Client: The target is a DUF3572 domain-containing protein from Rhodospirillales, possibly a single domain of it. The binder is a 92-residue minibinder, and its sequence is to be changed step by step.

Target sequence: MGVTAKQGSAPQGGAATQAEIVALRALAWLMSDEDRALRFLTASGCDATSLRRRANDPLLLGSVLDVIMEDEASLIEFSAWADLEPAAAARARRLLPGAWSESQLP

Starting design: MSIEQEFFLRIVEKAREKGLITEEQKKELEKFGETDDWQIIVRGVEQLLVIIVKNNENDPDKDEEIREIIDEIAEGLIDVPDEIIKEKKKNQ

Co-folded model of the target and the binder:
């Protein structure tokens, strides 16, 4: 009598929001450590002031994932920290708007 | 209370006001704000985000409210470490 066992319902309408939250968790991870934060600022060519201007810019969240995904060790470390599959970052990136969206396609 | 603690407790309070977390979840999250250790506070921010997704994953009507708190969290994640670094250099 186990043929009716169904697991959960898929979330709907919230996929883009969930993707933004994955990217925000990545930002939290980057900014939690001084050396990681400096490396991110250097790689993005920004200082904290210019990054602050973009804090409400949805393009920022995509760029955070771009930087992390450019370095496989960083991607693995973030994913372990957040208890996510490494593929989750790429899935989230594809759902986020951005001028850099083409750089993430296989 | 430190800049780190003020930031974290503020976003937890806003999440509660927006109905994204329960009062019980708010009390649990506030424990992360009992220290000014930025790494512990960032874990609290991460836990807040996980809870928001879990509570509202079946309710797309909350997307706008979640985005508002995302914006505020992003601002704090950028500003707070910068302020901490400046404060430490001042005290050296």
């Amino acid at each position: 009598m186990g043929v009716t066992a169904k697991q959960g319902s898929a979330p709907q309408g919230g996929a883009a929001t969930q993707a933004e939250i994955v990217a925000l968790r990545a930002l939290a991870w980057l900014m939690s450590d001084e050396d990681r934060a400096l490396r991110f600022l250097t790689a993005s060519g920004c200082d904290a002031t210019s990054l602050r201007r973009r804090a409400n810019d949805p393009l920022l969240l995509g760029s955070v994932l771009d930087v992390i995904m450019e370095d496989e060790a960083s991607l693995i470390e973030f994913s372990a920290w957040a208890d996510l599959e490494p593929a989750a970052a790429a899935r989230a990136r594809r759902l986020l708007p951005g001028a850099w969206s083409e750089s993430q396609l296989p | 209370m430190s800049i780190e603690q003020e930031f974290f407790l503020r976003i937890v309070e806003k999440a509660r006001e927006k109905g994204l977390i329960t009062e019980e979840q708010k009390k649990e999250l506030e424990k992360f704000g009992e220290t000014d250790d930025w790494q512990i506070i960032v874990r609290g921010v991460e836990q807040l985000l996980v809870i928001i997704v879990k509570n509202n994953e079946n309710d797309p009507d909350k997307d706008e409210e979640i985005r508002e708190i995302i914006d505020e969290i992003a601002e704090g994640l950028i500003d707070v470490p910068d302020e901490i670094i400046k404060e430490k250099k001042k005290n050296q």

How does the starting design sit on the target?

Consultant: Nothing here has been tested at the bench: the structures and the binding outcomes alike are computed. In the model, the binder's helices 3 and 4 lie against the target, while helices 1 and 2 make no steady contact. From helix 3, Val42, Leu49 and Val53 meet target residues such as Ala28, Ile21 and Leu24, Trp38 and Arg43 hydrogen-bond to the backbone of target Met31 and Trp81, and Glu46 forms a salt bridge with target Arg25. From helix 4, Ile70, Ile73, Leu77 and Ile78 cover a greasy stretch from target Ile21 to Ala55. Charged pairs lie around them: Arg67 with target Glu20, and Asp79 with target Arg52. This design is the first template. A variant replaces it only if its predicted binding is stronger.

Client: Start with a variant carrying two substitutions, p.Gly33Ala in helix 2 and p.Ile69Met in helix 4. Neither old residue has a steady target contact. Does the pair matter?

Consultant: It is predicted to improve binding, so both substitutions enter the template. Ala33 and Met69 still touch nothing on the target. Elsewhere, binder Asp63 gains contact with target Gly13, and Glu75 loses its hydrogen bond to target Asn56. The contacts don't explain the gain, and it can't be divided between the two.

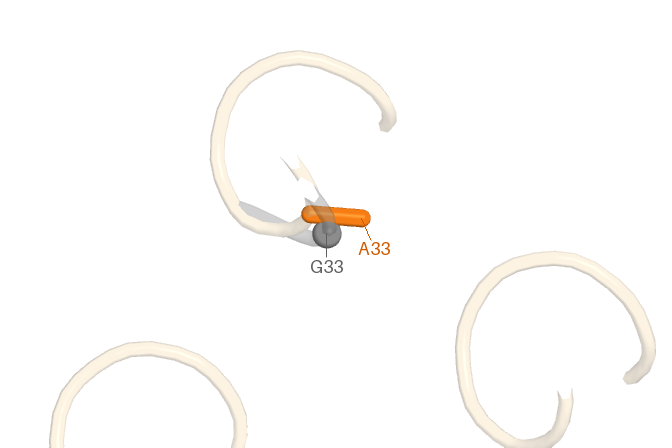
p.Gly33Ala, with the old side chain in gray and the new one in orange; target residues are blue in these close-ups, but none is near enough to be drawn here. Throughout, dashed lines are the polar contacts of just the one model drawn; the text goes by what most predictions agree on, which may be fewer bonds.

Client: Now p.Asp82Tyr with p.Lys88Glu, both in helix 4. Asp82 only grazes target Ala48 and Arg52. Lys88 pairs with the acidic target residues Glu34 and Asp35 and rests on target Leu38. What does reversing that charge do?

Consultant: Predicted binding is essentially unchanged, and the template stays as it was. Tyr82 makes fuller contact with target Ala48 and Arg52, while Glu88 loses every steady contact, as expected for an acid facing acids. The two effects may offset each other, but the pair can't show that.

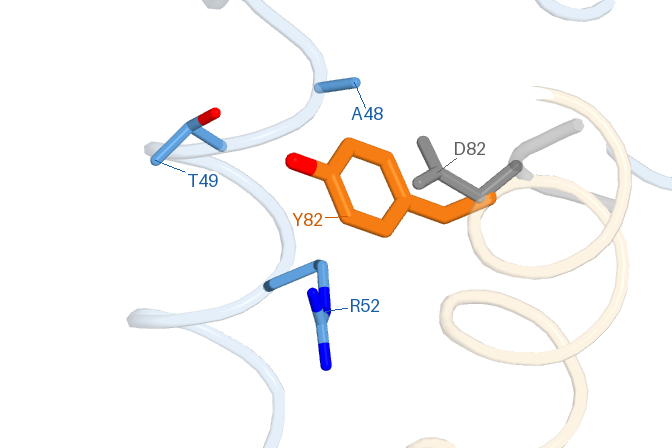
p.Asp82Tyr beside target residues Ala48, Thr49 and Arg52.

Client: Next is a single substitution, p.Pro81Phe. Pro81 is in helix 4 and touches target Met31. What happens with a large aromatic ring there?

Consultant: The variant is predicted to bind better, and Phe81 joins the template. It keeps target Met31 and adds target Ala37. Nearby, binder Asp82 now rests on target Ala48, and Ile85 on target Glu34. The likely reason is size: the ring covers more of a mostly nonpolar surface. Since nothing else changed, the gain belongs to this substitution.

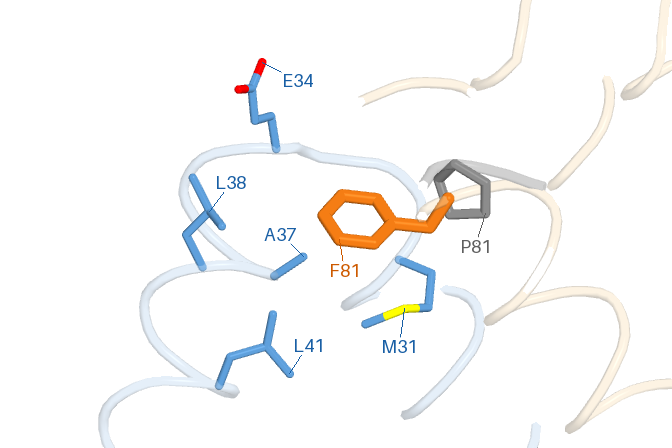
p.Pro81Phe beside target residues Met31, Glu34, Ala37, Leu38 and Leu41.

Client: Then a variant with four substitutions in helix 4: p.Ile73Arg, p.Leu77Tyr, p.Ile78Val and p.Phe81Tyr. Ile73 touches target Leu24; Leu77 touches target Leu27 and Ala28; Ile78 touches target Leu51, Arg52 and Ala55; Phe81 touches target Met31 and Ala37.

Consultant: Together they are predicted to weaken binding, so the template keeps its old residues. Yet several contacts grow. Arg73 hydrogen-bonds to the backbone of target Leu24, and Tyr81 reaches target Glu34, Leu41 and Ala48 as well. Tyr77, however, gives up target Leu27 for Met31, and Val78 gives up Ala55 for Ala48. Placing polar groups among greasy neighbors may carry a cost, though no single substitution can be blamed.

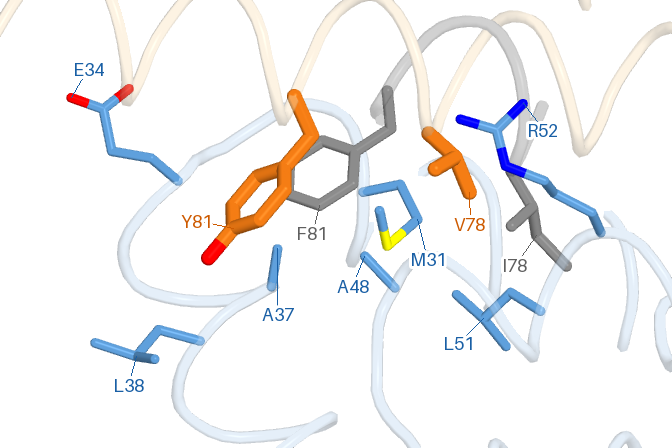
p.Phe81Tyr and p.Ile78Val beside target residues Met31, Glu34, Ala37, Leu38, Ala48, Leu51 and Arg52.

Client: Another set of four: p.Phe8Leu in helix 1, with p.Asp63Leu, p.Glu75Gln and p.Asp82Phe in helix 4. Phe8 has no steady target contact. Asp63 lightly touches target Gly13, Gly14 and Thr17, and Glu75 touches target Ala55. Asp82 touches target Ala48 and has a salt bridge with target Arg52. Is that salt bridge worth keeping?

Consultant: The variant without it is predicted to bind better, and all four substitutions are carried forward. Phe82 now covers target Leu41, Ala48, Leu51 and Arg52. Leu63 settles on target Gly13 and Thr17, and Gln75 adds a hydrogen bond to the backbone of target Arg52. Leu8 still touches nothing. Greater nonpolar coverage probably helps, but the credit is shared.

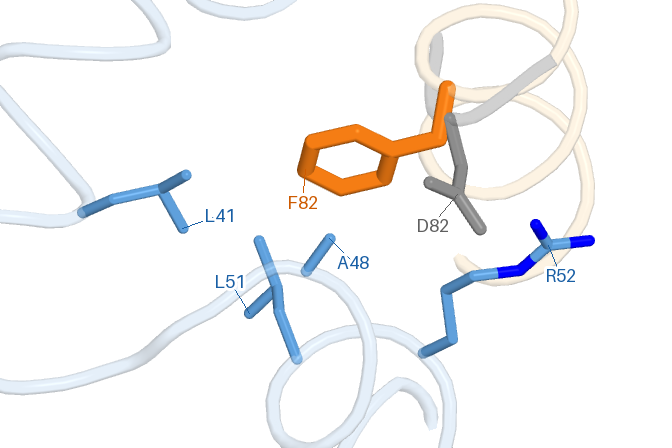
p.Asp82Phe beside target residues Leu41, Ala48, Leu51 and Arg52.

Client: From that template, take p.Glu46Asp in helix 3 and p.Leu63Glu in helix 4. Glu46 touches target Trp81 and forms a salt bridge with target Arg25; Leu63 rests on target Gly13 and Thr17.

Consultant: The pair is predicted to be tolerated, with no real change, so the template stands. Asp46 keeps the salt bridge and the contact with Trp81, probably because it carries the same charge. Glu63 merely grazes target Thr17. Losing most of Leu63's contact therefore has no visible cost here.

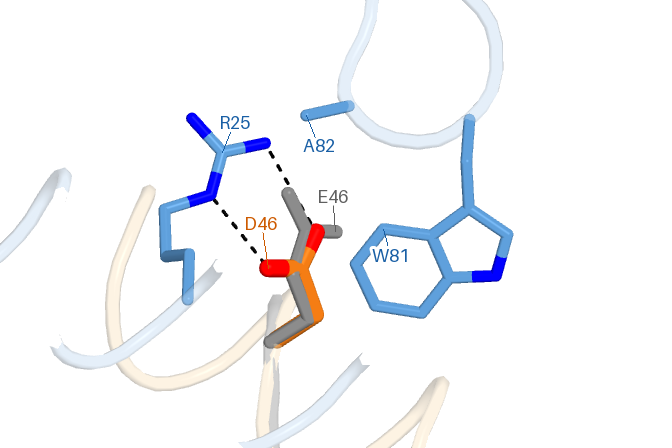
p.Glu46Asp beside target residues Arg25, Trp81 and Ala82.

Client: Now a greasier variant: p.Arg43Ile and p.Glu46Trp in helix 3, p.Ile70Val and p.Ala74Trp in helix 4. Arg43 touches target Trp81 and hydrogen-bonds to its backbone, and Glu46 pairs with target Arg25. Ile70 covers target Glu20, Ile21 and Leu24. Ala74 lies lightly against target Leu24, Leu27, Ala55 and Asn56.

Consultant: Predicted binding is far weaker, and the template is kept. The model finds no dependable placement for this variant, so its new contacts can't be read. One plausible factor is bulk, since tryptophan is much larger than alanine, but the four substitutions can't be separated.

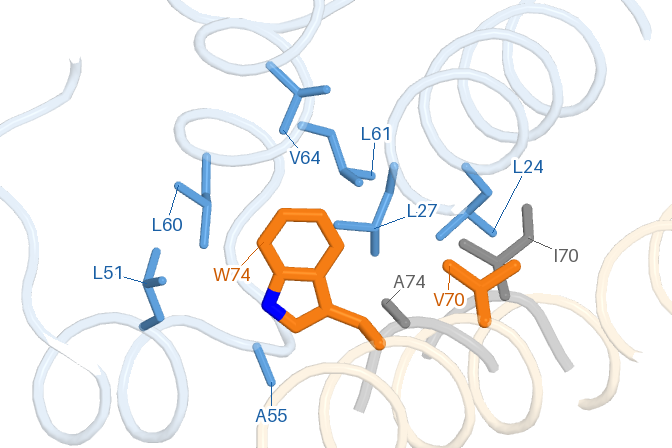
p.Ala74Trp and p.Ile70Val beside target residues Leu24, Leu27, Leu51, Ala55, Leu60, Leu61 and Val64.

Client: Return to position 46 with p.Glu46Gln, alongside p.Leu63Gln. The old Glu46 has its salt bridge with target Arg25, and Leu63 its contacts with target Gly13 and Thr17. Does removing the charge show?

Consultant: Not noticeably: predicted binding stays level, and the template doesn't change. Gln46 still touches target Arg25 and Trp81 and hydrogen-bonds to Arg25. Gln63 loses Gly13 but hydrogen-bonds to target Thr17. Polar side chains apparently can stand in at both places.

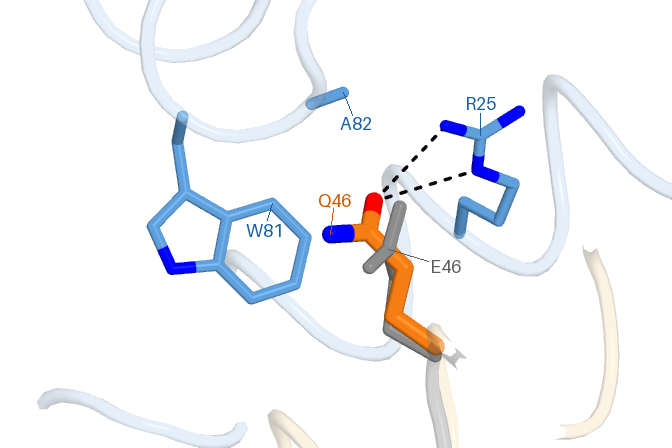
p.Glu46Gln beside target residues Arg25, Trp81 and Ala82.

Client: What about p.Glu46Asn with p.Arg67Gln? This removes two salt bridges, Glu46 with target Arg25 and Arg67 with target Glu20.

Consultant: The variant is predicted to be about as good as the template, which is retained. Asn46 hydrogen-bonds to target Arg25 and still touches Trp81, while Gln67 only skims target Glu20. Being uncharged, neither can form a salt bridge, so these two charge pairs seem to add little in the predictions.

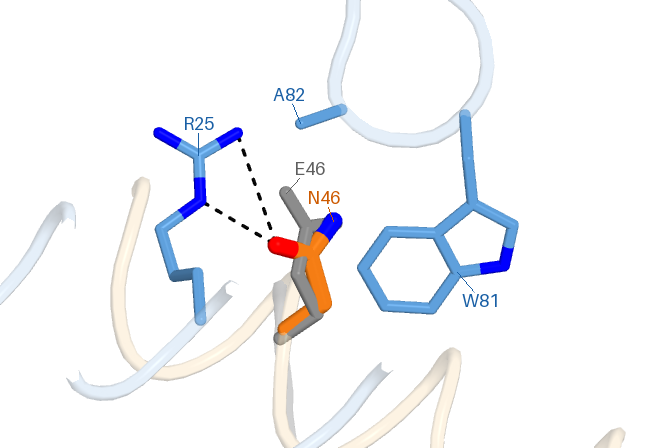
p.Glu46Asn beside target residues Arg25, Trp81 and Ala82.

Client: Consider p.Leu49Glu in helix 3 with p.Leu77Ala in helix 4. Leu49 rests on target Ile21, Leu24 and Arg25, and Leu77 on target Leu27 and Ala28.

Consultant: This pair is predicted to impair binding severely, and the template keeps both leucines. The binder shifts on the target. Glu49 touches target Arg25 and Trp81 but leaves Ile21 and Leu24, and Ala77 touches only target Met31. Val42 also loses target Ala28 and Trp81. A new salt bridge from binder Lys54 to target Asp83 doesn't make up for it. Swapping nonpolar bulk for a charge and a small side chain likely hurts, in unknown shares.

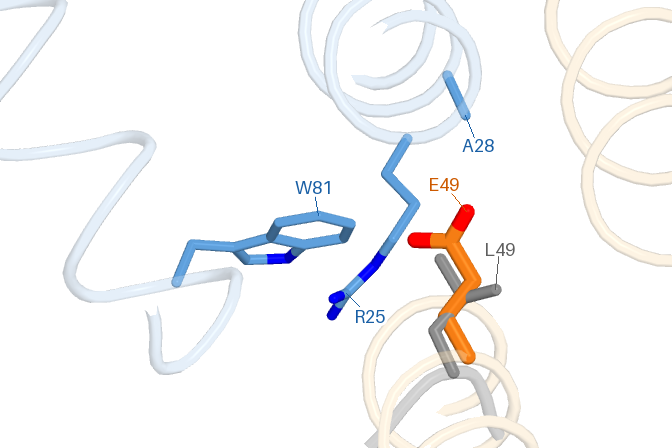
p.Leu49Glu beside target residues Arg25, Ala28 and Trp81, with the old binder laid onto the shifted pose.

Client: Position 77 alone, then: p.Leu77Phe. The old leucine touches target Leu27 and Ala28. Is a bigger nonpolar side chain an advantage?

Consultant: It is predicted to be damaging, so leucine stays in the template. Phe77 keeps target Ala28 but exchanges Leu27 for Met31. Around it, Gln75 loses its hydrogen bond to the backbone of target Arg52, Ile78 loses target Leu27, and Phe82 loses target Leu41. The ring is probably too large for this spot, and here the effect belongs to one substitution.

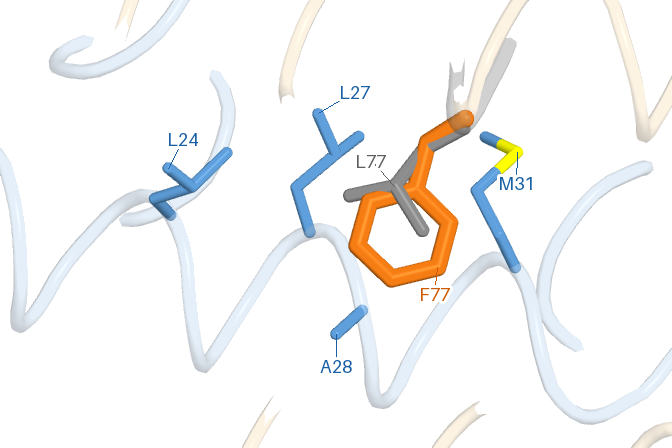
p.Leu77Phe beside target residues Leu24, Leu27, Ala28 and Met31.

Client: Next, p.Leu49Tyr, p.Leu77Met, p.Phe81Trp and p.Glu83Asp. Leu49 and Leu77 have the contacts already described. Phe81 touches target Met31, Glu34 and Ala37, and Glu83 has a salt bridge with target Arg52.

Consultant: The variant is predicted to bind far worse, and none of it is carried forward. Tyr49 just brushes target Leu24, and Met77 touches only target Met31. Trp81 gains target Leu41 but loses Glu34. Asp83, with a shorter side chain, has no steady contact. Arg43 also loses target Trp81. The loss of nonpolar contact at 49 and 77 may contribute, but the shares are unknown.

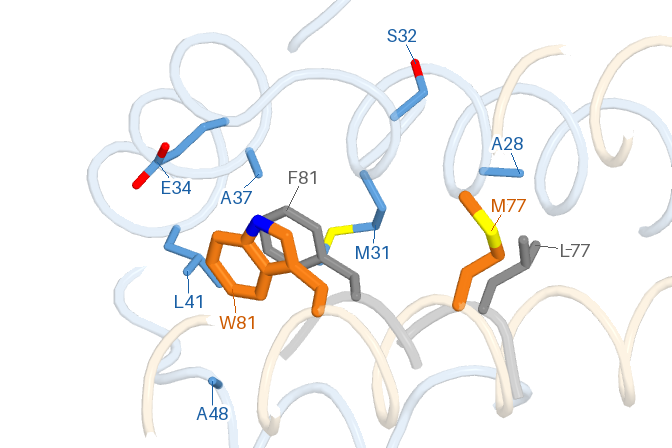
p.Phe81Trp and p.Leu77Met beside target residues Ala28, Met31, Ser32, Glu34, Ala37, Leu41 and Ala48.

Client: A single substitution near the end of helix 4: p.Ile85Glu. Ile85 touches target Glu34, so this sets acid against acid.

Consultant: Even so, predicted binding barely differs, and the template remains. Glu85 still touches target Glu34, now with like charges close together. Repulsion would be expected to hurt, and the contacts don't show why it has no visible effect.

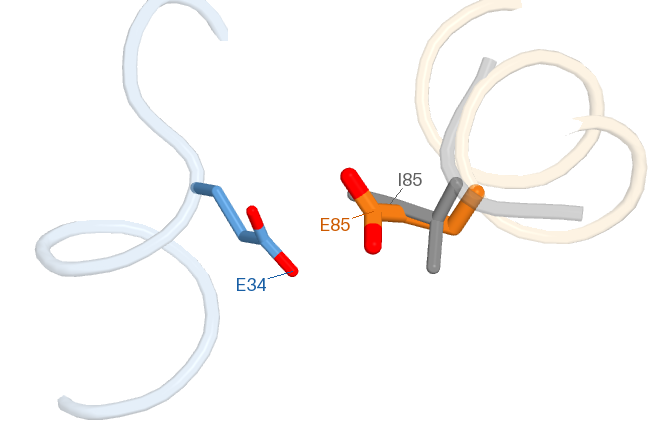
p.Ile85Glu beside target residue Glu34.

Client: Try p.Glu46Asn again, this time with p.Glu57Ala in the loop between helices 3 and 4. Glu46 holds target Arg25 and touches Trp81; Glu57 lightly touches target Gln18.

Consultant: The combination is predicted to be neutral, leaving the template in place. Asn46 again hydrogen-bonds to target Arg25 and touches Trp81, and Ala57 sits more firmly on target Gln18. Polarity without charge again appears sufficient at position 46.

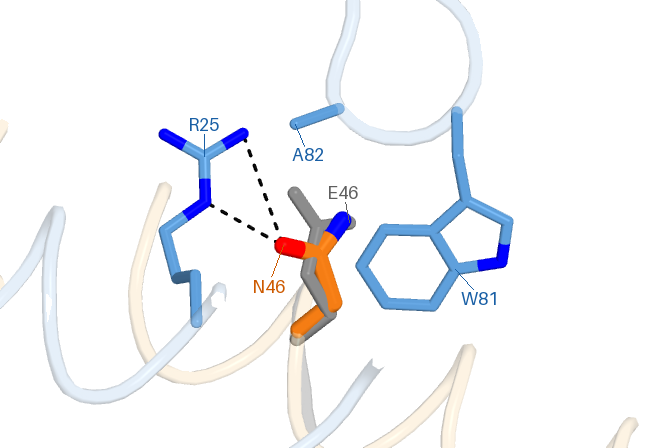
p.Glu46Asn beside target residues Arg25, Trp81 and Ala82.

Client: And p.Arg67Gln with p.Ile85Met? Arg67 has its salt bridge with target Glu20, and Ile85 its contact with target Glu34.

Consultant: This variant is predicted to match the template without surpassing it, so nothing is carried over. Gln67 scarcely meets target Glu20. Met85 keeps target Glu34 and adds Leu38, perhaps because its side chain is longer. Neither difference yields a visible net effect.

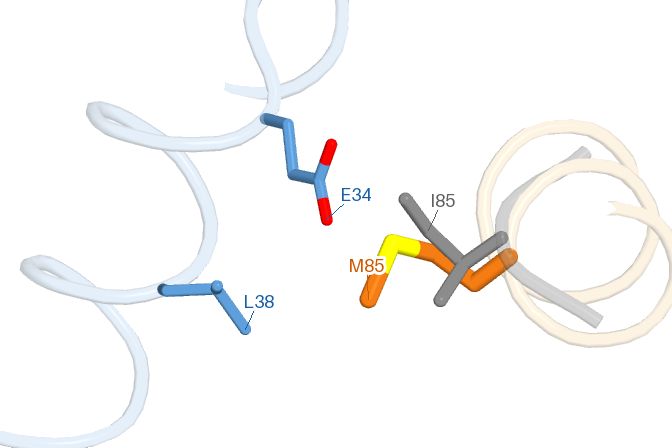
p.Ile85Met beside target residues Glu34 and Leu38.

Client: Now an aromatic at 46: p.Glu46Tyr, with p.Phe81Met. Glu46 pairs with target Arg25 and touches Trp81, and Phe81 covers target Met31, Glu34 and Ala37.

Consultant: Together they are predicted to weaken binding greatly, so the template keeps Glu46 and Phe81. Yet Tyr46 looks well connected: it hydrogen-bonds to target Arg25 and to the backbone of target Ala82, and still touches Trp81. Met81 loses target Glu34, and Phe82 loses Arg52. The contacts don't account for so large a drop.

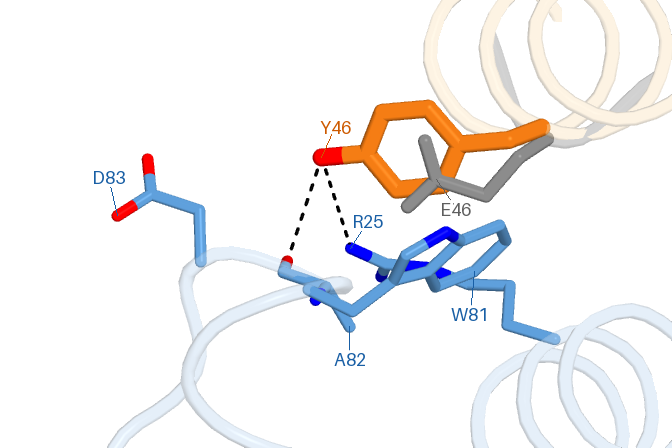
p.Glu46Tyr beside target residues Arg25, Trp81, Ala82 and Asp83.

Client: Take p.Glu57Ala with p.Arg67Lys. Glu57 grazes target Gln18, and Arg67 pairs with target Glu20.

Consultant: The pair is predicted to be tolerated, with binding level and the template unaltered. Lys67 keeps the salt bridge with target Glu20, as its positive charge allows. Ala57 rests on target Gln18, and Leu49 loses target Ile21.

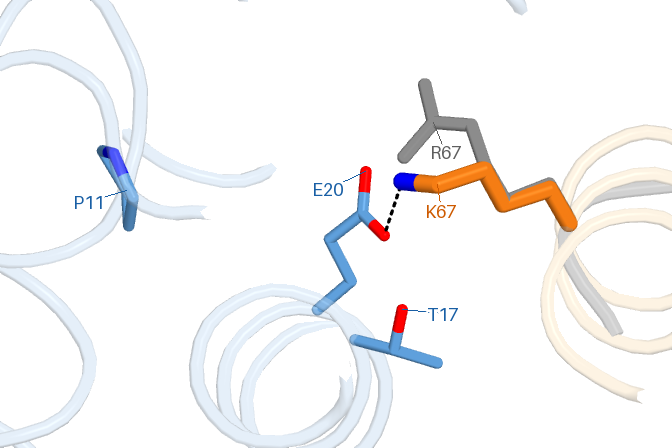
p.Arg67Lys beside target residues Pro11, Thr17 and Glu20.

Client: Finally, p.Leu63His, p.Ala74Leu, p.Leu77Val and p.Ile78Trp, all in helix 4. Leu63 touches target Gly13 and Thr17, and Leu77 touches target Leu27 and Ala28. Ala74 is lightly placed near target Leu24, Leu27, Ala55 and Asn56. Ile78 covers target Leu27, Leu51, Arg52 and Ala55.

Consultant: Predicted binding is far weaker, and the template is unchanged. Leu74 presses on all four of Ala74's neighbors, and Trp78 reaches target Met31, Phe40 and Leu41 but leaves Arg52 and Ala55. Val77 touches only target Met31, and His63 only Gly14. Added bulk at 74 and 78 may crowd the helix, though the set can't isolate it.

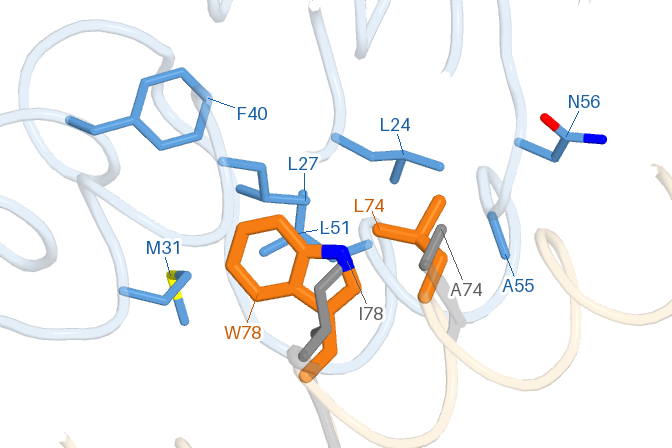
p.Ile78Trp and p.Ala74Leu beside target residues Leu24, Leu27, Met31, Phe40, Leu51, Ala55 and Asn56.

Client: Which design is best overall?

Consultant: It is the template formed when Leu8, Leu63, Gln75 and Phe82 joined Ala33, Met69 and Phe81. It is predicted to bind far better than the starting design.

Final design: MSIEQEFLLRIVEKAREKGLITEEQKKELEKFAETDDWQIIVRGVEQLLVIIVKNNENDPDKLEEIREMIDEIAQGLIDVFFEIIKEKKKNQ

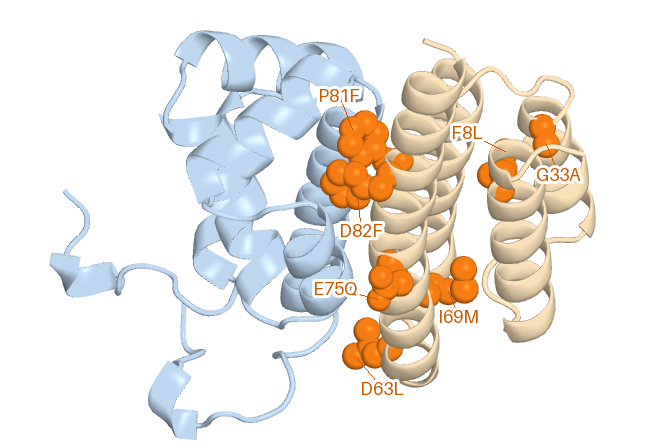
The whole final complex, with the target in pale blue, the binder in pale orange and the side chains that differ from the start as orange spheres.

Client: What does this target want from a binder?

Consultant: The predictions favor a nonpolar core on helices 3 and 4, fitted in size. Position 77 is the clearest case: leucine suits target Leu27 and Ala28, phenylalanine alone is worse, and every variant with tyrosine, alanine, methionine or valine there also does worse, though in company. Leu49, Ile70 and Ile78 likewise seem best left alone, with evidence only from combinations. Ala74 is probably best kept small.

Position 81 favors phenylalanine against target Met31 and Ala37. Its gain over proline is isolated, whereas tyrosine, tryptophan and methionine appear only in weaker combinations. Phe82 fits the neighboring nonpolar patch, but its gain is shared with three other substitutions.

The polar edge is more forgiving. Position 46 accepts acids or their amides facing target Arg25, but aromatics there appear only in much weaker variants. Position 67 accepts arginine, lysine or glutamine, and 85 accepts isoleucine, methionine or glutamate. Position 63 accepts glutamate or glutamine in place of leucine, at least alongside changes at 46.

So the predictions favor filling the greasy center with side chains of the right size, and advise against putting charge or excess bulk there. They also caution against counting contacts, since several variants gain them and are still predicted to bind worse.